# Minibinder designs against an HTH MarR-type protein

The target is an HTH marR-type domain-containing protein.

Target sequence: MTDRRLAISAWESLFRAQHEILREISGDFGEDELTQAEYDVLLTVVRGDDNSARLRDVTANMLISQPSVSRLVDRMVARDLISKCVDPLDGRGAIVRATERGAAAFRRLATVHGRSIAERMSVLSDDELAQLQQLTAKLRGA

Starting minibinder: EVSLKDPFYRRLVYFYFKIFFDNMTEYLRVRRRARRDGTDAGDELERLYRRAMFGYGMAMSILAAAA

The two are predicted to dock like this:
Amino acid sequence: MTDRRLAISAWESLFRAQHEILREISGDFGEDELTQAEYDVLLTVVRGDDNSARLRDVTANMLISQPSVSRLVDRMVARDLISKCVDPLDGRGAIVRATERGAAAFRRLATVHGRSIAERMSVLSDDELAQLQQLTAKLRGA
Amino acid sequence: EVSLKDPFYRRLVYFYFKIFFDNMTEYLRVRRRARRDGTDAGDELERLYRRAMFGYGMAMSILAAAA
């Protein structure tokens, strides 16, 4: 039988840690290079074949609706971070591709962001980080 | 510390409510189209509803944690 008070306390601790860490690492993003949302789009795009992805797949990795993703993408096109064309296999769809400027901006920020995450998580040892991965995978049902 | 005295958490509550409204607006739009066209949009509607409820739930959880 699970101790209910301990279970609730563990949930609250996980919730608070996640959001406090988010607060600390969110300082990596800004209007001078990439916002968090622009970074998230580019993350999906640069992982795709030929630095490209379907708009539908970009939307699948975001929490906002496809019309809202489409508006964000149009703003990023205006900033020369990505290009958009009609999907040749689906005339209603779009393919989004990172420009050289967009890919370079993503790579620079990914390096900075990765360092920020590593520094923040360094309060845990390598063994503790591995345990955290196992425990969170268990919570997710893996 | 999760507290509404910190503007970051106030903005985060606002952000999560925006996720709720954005997905609920799209949910209603998709539902209306499906009814008009006589089509089944069940999978898309389910995804939109889940994202909306996630936004609402996270916003409310931060408010509760900060109380």

All structures and outcomes here are computed rather than measured, so every effect on binding is a prediction.

## Design 1

Q: In the binder's second helix, I62 rests against the target's F15. What does I62->Y do?

A: The design ranks far worse than the starting binder, our first incumbent. It cannot be placed reliably on the target, so its contacts are unknown. A large ring with a polar hydroxyl may not fit the space beside F15.

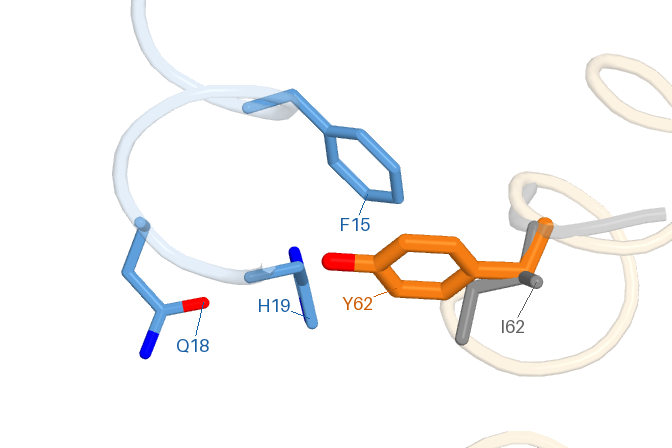
I62->Y is laid onto the earlier pose near target F15, Q18 and H19, with the old side chain gray, the new one orange and target residues blue. Throughout, dashed lines are the polar contacts of just the one model drawn; the description keeps to bonds found in a majority of the models.

## Design 2

Q: In the binder's first helix, F8 touches target L22 and R23, Y9 touches H19 and R23, and L12 touches H19 and L22. What happens when F8->Y, Y9->L and L12->G are combined with I62->S, at the contact with target F15?

A: This is expected to be a much weaker binder than the incumbent, and no dependable pose emerges. Glycine and serine remove nonpolar surface, and glycine can loosen a helix, but no single replacement can be blamed.

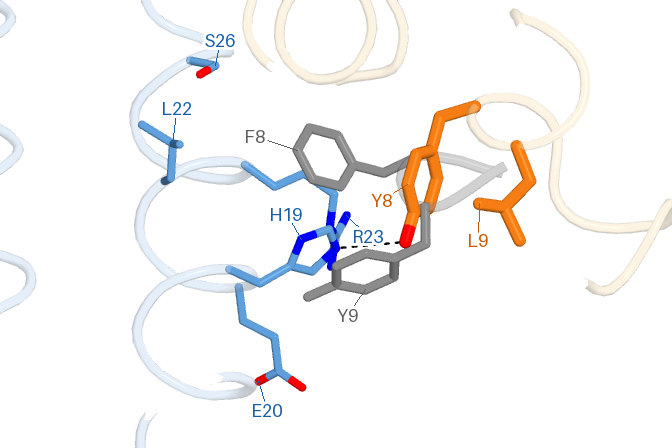
F8->Y and Y9->L are shown with target H19, E20, L22, R23 and S26.

## Design 3

Q: How does I62->M fare, replacing the binder's branched isoleucine against target F15?

A: It underperforms the incumbent in silico by a wide margin, with no trustworthy binding geometry. Methionine is also nonpolar but is longer and more flexible, which suggests that hydrophobicity alone is not enough here.

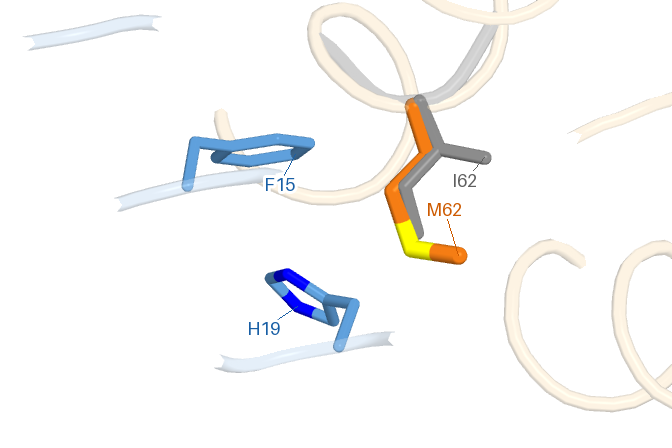
I62->M is overlaid on the earlier pose beside target F15 and H19.

## Design 4

Q: Binder L12 lies against H19 and L22 on a target helix. What is the effect of L12->K?

A: The replacement is predicted to destabilize the complex greatly, leaving the binder's position uncertain. Lysine probably brings a charge into a nonpolar contact, where shedding its surrounding water would be costly.

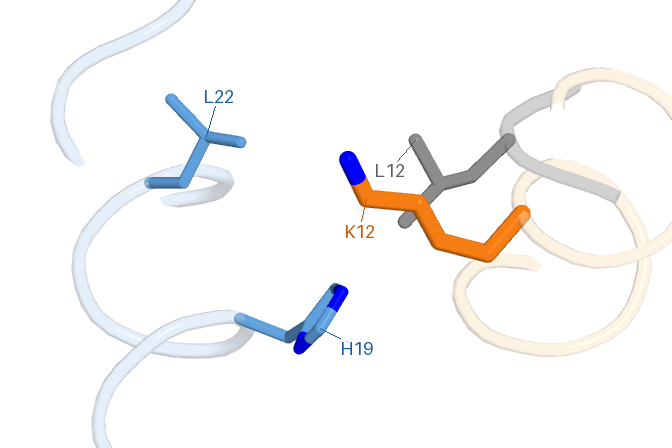
L12->K is shown next to target H19 and L22.

## Design 5

Q: I19, in the binder's first helix, meets L63 in a target loop. What follows from I19->V?

A: The design ranks better and becomes the incumbent. V19 still touches L63. Binder F15 now reaches L63 too, binder I62 meets target H19, and binder Y9 hydrogen-bonds to H19's backbone. Binder Y16 loses its hydrogen bond to H19, and binder R51 its packing against L63. Trimming one carbon may let the surfaces settle together differently.

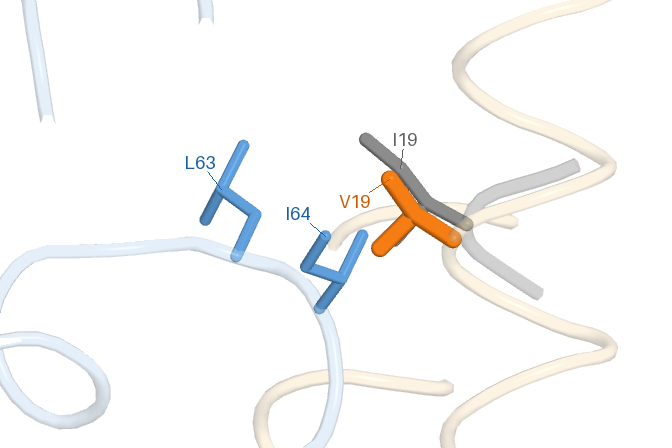
I19->V is shown with target L63 and I64.

## Design 6

Q: With V19 in place, binder I62 touches both F15 and H19 of the target. How does I62->L compare?

A: It ranks far below the incumbent, and its pose is unresolved. Leucine is the same size as isoleucine but branches farther from the backbone, so its shape may fit poorly among these particular neighbors.

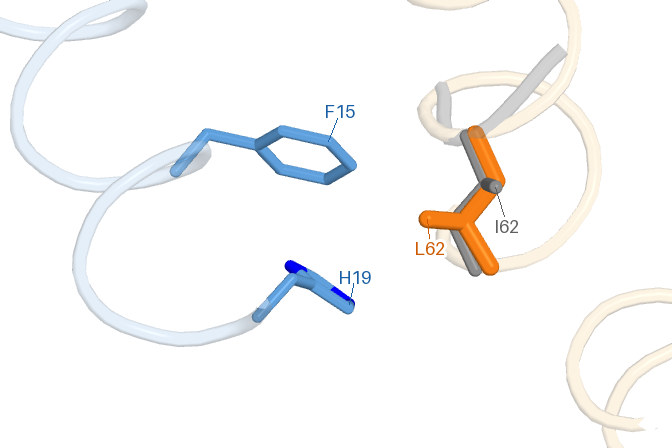
I62->L is superimposed on the earlier pose near target F15 and H19.

## Design 7

Q: D22, in the binder's first helix, hydrogen-bonds to the backbone of target S65 and the side chains of S65 and S68. What does D22->F do?

A: A far weaker binder is expected, and no convincing pose is found. Phenylalanine cannot reproduce those hydrogen bonds, and its ring probably crowds a polar site suited to a small carboxylate.

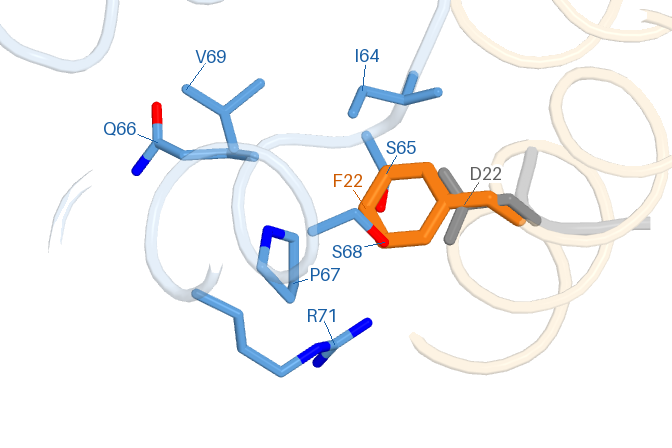
D22->F is laid onto the earlier pose beside target I64 through V69 and R71.

## Design 8

Q: From the binder's second helix, R51 hydrogen-bonds to the backbone of target T59, M62 and I64. What happens with R51->K?

A: This design outperforms the incumbent in silico and takes its place. K51 keeps all three bonds and also lies against target L63, although binder Y9 and I62 lose contact with target H19. Lysine's compact charged tip may fit this cluster of backbone carbonyls more neatly than arginine's broad, flat one.

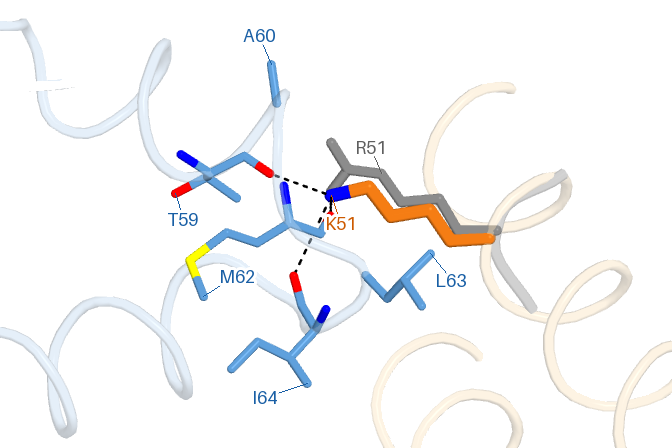
R51->K is shown among target T59, A60, M62, L63 and I64.

## Design 9

Q: Binder E1 grazes target E20, Y9 touches R23, D22 hydrogen-bonds to S65 and S68, and F54 touches L63. How do E1->F, Y9->N, D22->T and F54->W fare together?

A: They are predicted to destabilize the complex severely, and the new contacts cannot be read with confidence. Losing D22's carboxylate is a plausible cause, given design 7, but removing Y9's ring or enlarging F54 could also contribute.

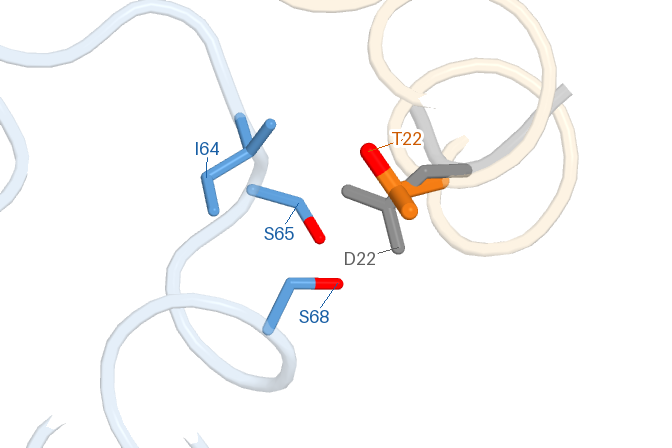
D22->T is shown with target I64, S65 and S68.

## Design 10

Q: Binder V19 sits against target L63. What is the result of V19->M?

A: The design ranks much worse than the incumbent and has no well-defined pose. Valine is favored over both isoleucine and methionine here, suggesting that there is little room beside L63.

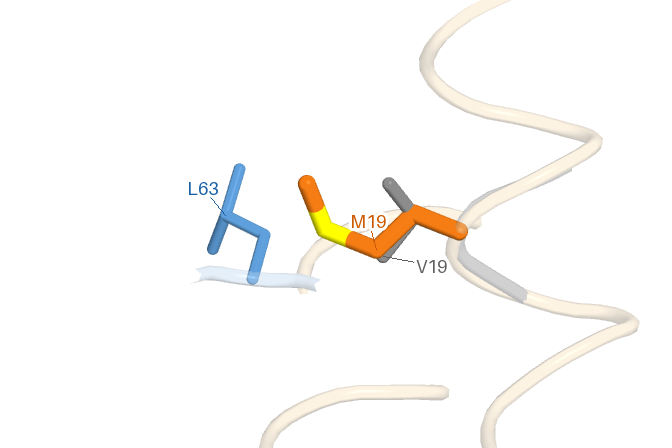
V19->M is overlaid on the earlier pose next to target L63.

## Design 11

Q: Near the end of the binder's second helix, A65 only brushes target F15 and R16. What does A65->F do?

A: It is expected to make a stronger binder, and this design becomes the incumbent. F65 lies against target E12, F15 and R16. Binder Y9 and I62 regain their contacts with target H19, while binder M58 loses touch with target F15. The ring probably covers surface that alanine leaves open, including the nonpolar stems of E12 and R16.

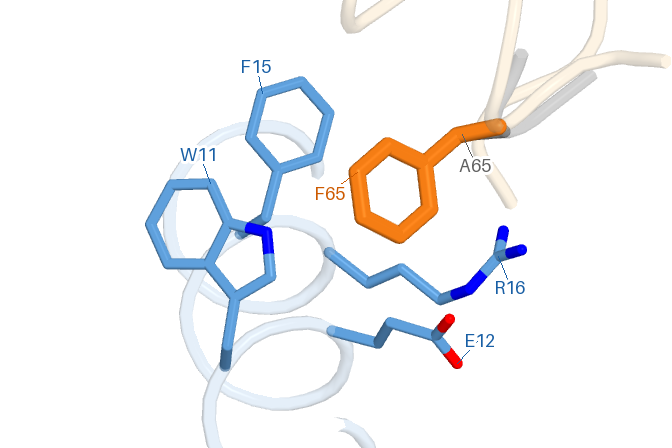
A65->F is shown with target W11, E12, F15 and R16.

## Design 12

Q: Binder K51 touches target L63 and hydrogen-bonds to the backbone of T59, M62 and I64. With F65 now present, how does K51->R compare?

A: It underperforms in silico, so lysine stays. Arginine bonds to the backbone of T59, A60 and M62, but gives up I64 and the packing against L63. Together with design 8, this suggests that lysine matches the loop's geometry better.

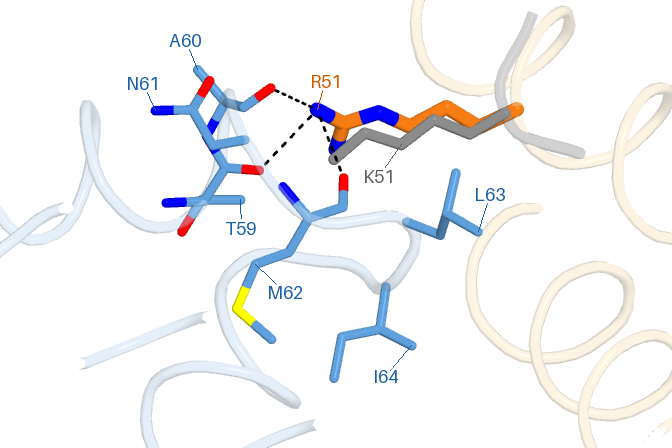
K51->R is shown beside target T59 through I64.

## Design 13

Q: In the binder's second helix, E44 and Y56 have no steady target contact, S61 touches target F15, and I62 touches F15 and H19. What comes of combining E44->D, Y56->L, S61->Q and I62->L?

A: The combination is predicted to stabilize the complex, and all four replacements pass into the new incumbent. Q61 reaches target W11 as well as F15, L62 keeps both contacts, and D44 and L56 make no lasting ones. Binder L12 regains target L22, and binder M58 regains target F15.

Glutamine's longer reach may help, but no replacement can be credited individually. I62->L alone ranks far worse in design 6, so its effect apparently depends on the surrounding sequence, which now also includes K51 and F65.

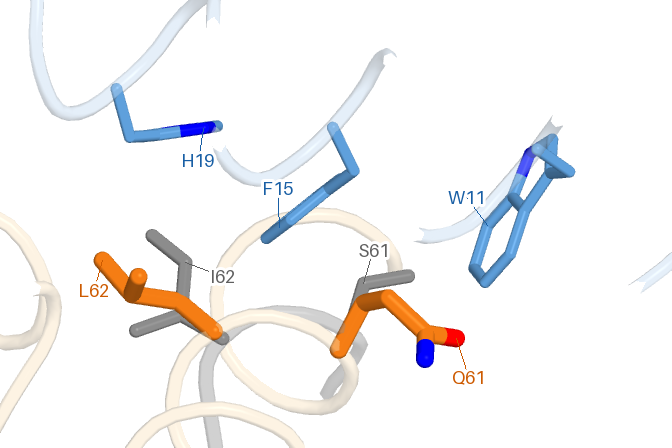
I62->L and S61->Q are shown with target W11, F15 and H19.

## Design 14

Q: R47, in the binder's second helix, has no consistent contact with the target. What does R47->Q do?

A: The design ranks about the same, and the incumbent keeps R47. Q47 only skims target A60, so this position probably contributes little with either side chain.

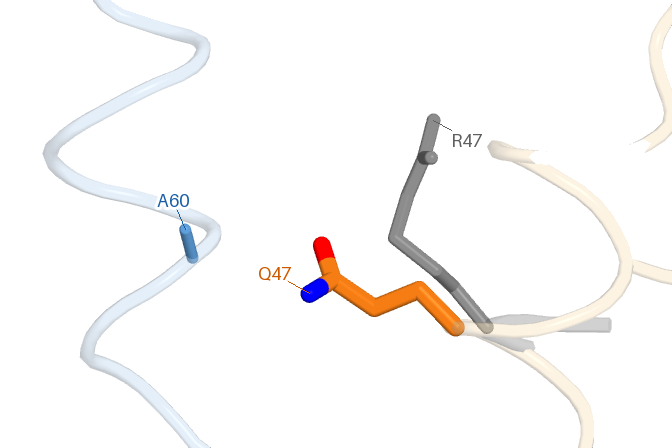
R47->Q is shown near target A60.

## Design 15

Q: D6, in the loop before the binder's first helix, lies against target R23 and forms a salt bridge with it. What happens with D6->P?

A: This is expected to be a much weaker binder. P6 makes no steady target contact. Binder F8 loses target S26, and binder Y9 loses its hydrogen bond to target H19's backbone, though binder L12 gains contact with H19. Losing the charge pair probably loosens this end of the interface, and proline's rigidity may also reshape the loop.

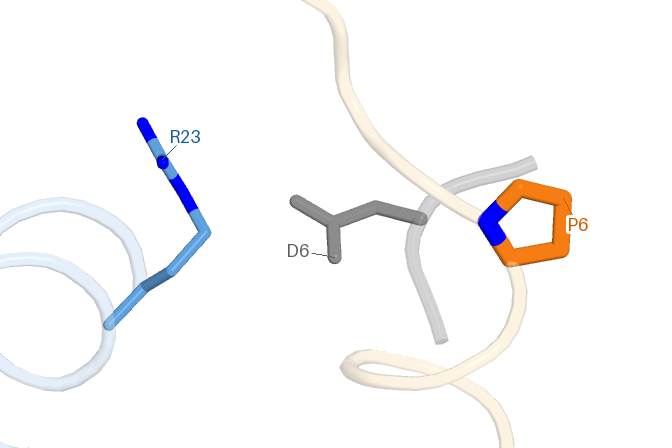
D6->P is shown with target R23.

## Design 16

Q: K18, in the binder's first helix, makes no lasting contact with the target. How does K18->F fare?

A: It outperforms the incumbent in silico and is carried forward. F18 rests against target I64, and binder F15 now touches I64 as well. The ring likely extends the nonpolar patch that already covers neighboring L63.

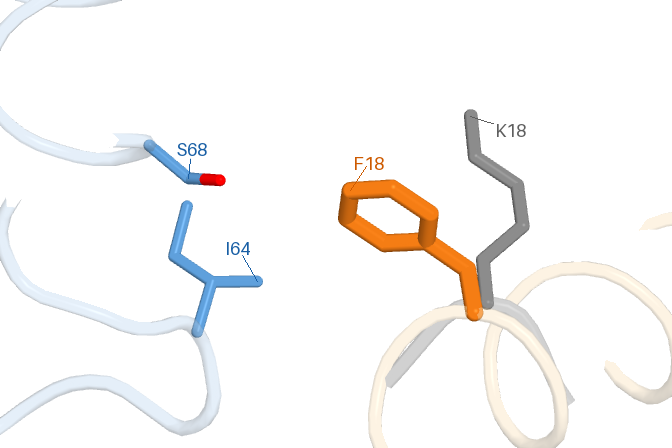
K18->F is shown near target I64 and S68.

## Design 17

Q: E26, in the binder's first helix, lies against target S65 and P67. What is the effect of E26->Y?

A: The design ranks far worse and cannot be positioned reliably. Tyrosine may be too bulky here, or the negative charge may matter, but the contacts do not settle which.

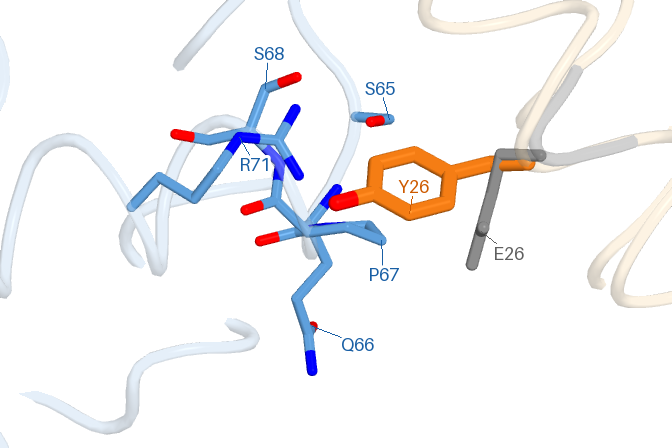
E26->Y is laid onto the earlier pose near target S65, Q66, P67, S68 and R71.

## What this target wants from a binder

The best overall is design 16, which ranks far better than the start and has a confidently predicted interface. It carries K18->F, I19->V, E44->D, R51->K, Y56->L, S61->Q, I62->L and A65->F.

Final sequence: EVSLKDPFYRRLVYFYFFVFFDNMTEYLRVRRRARRDGTDAGDDLERLYRKAMFGLGMAMQLLAFAA

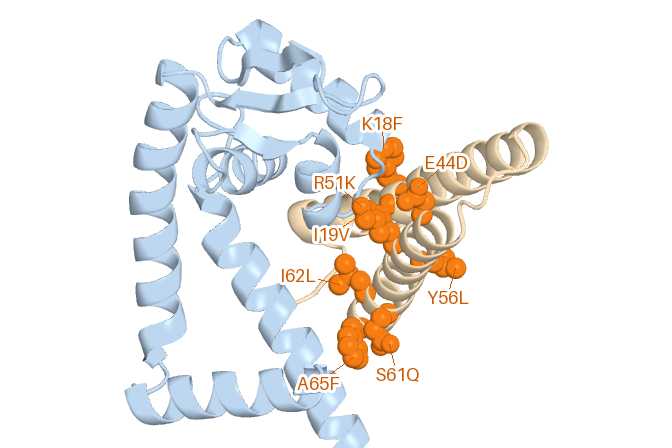
The final complex shows the target in pale blue and the binder in pale orange, with side chains that differ from the start as orange spheres.

Along the target helix running from W11 to S26, the predictions favor broad, largely nonpolar coverage. Binder M58, Q61, L62 and F65 surround target F15, with the ring of F65 also reaching E12 and R16. Binder F8, Y9 and L12 cover the stretch around H19, L22 and R23, while Y16 hydrogen-bonds to H19 and the acidic D6 pairs with R23.

At the target's loop, they favor binder F15, F18, V19 and F54 around L63 and I64, with a small side chain at position 19. Polar groups complete this patch: binder K51 bonds to the backbone of target T59, M62 and I64, N23 to the backbone of L63, and D22 to S65 and S68. Binder E26 lies against S65 and P67. The final model also pairs binder D44 with target R56, though that replacement is never tested alone.

The predictions argue against proline at binder position 6, lysine at 12, methionine at 19, aromatic rings at 22 or 26, and a return to arginine at 51. Position 62 calls for particular care: tyrosine, methionine and leucine each rank far worse as single replacements, and leucine is favored only alongside other changes.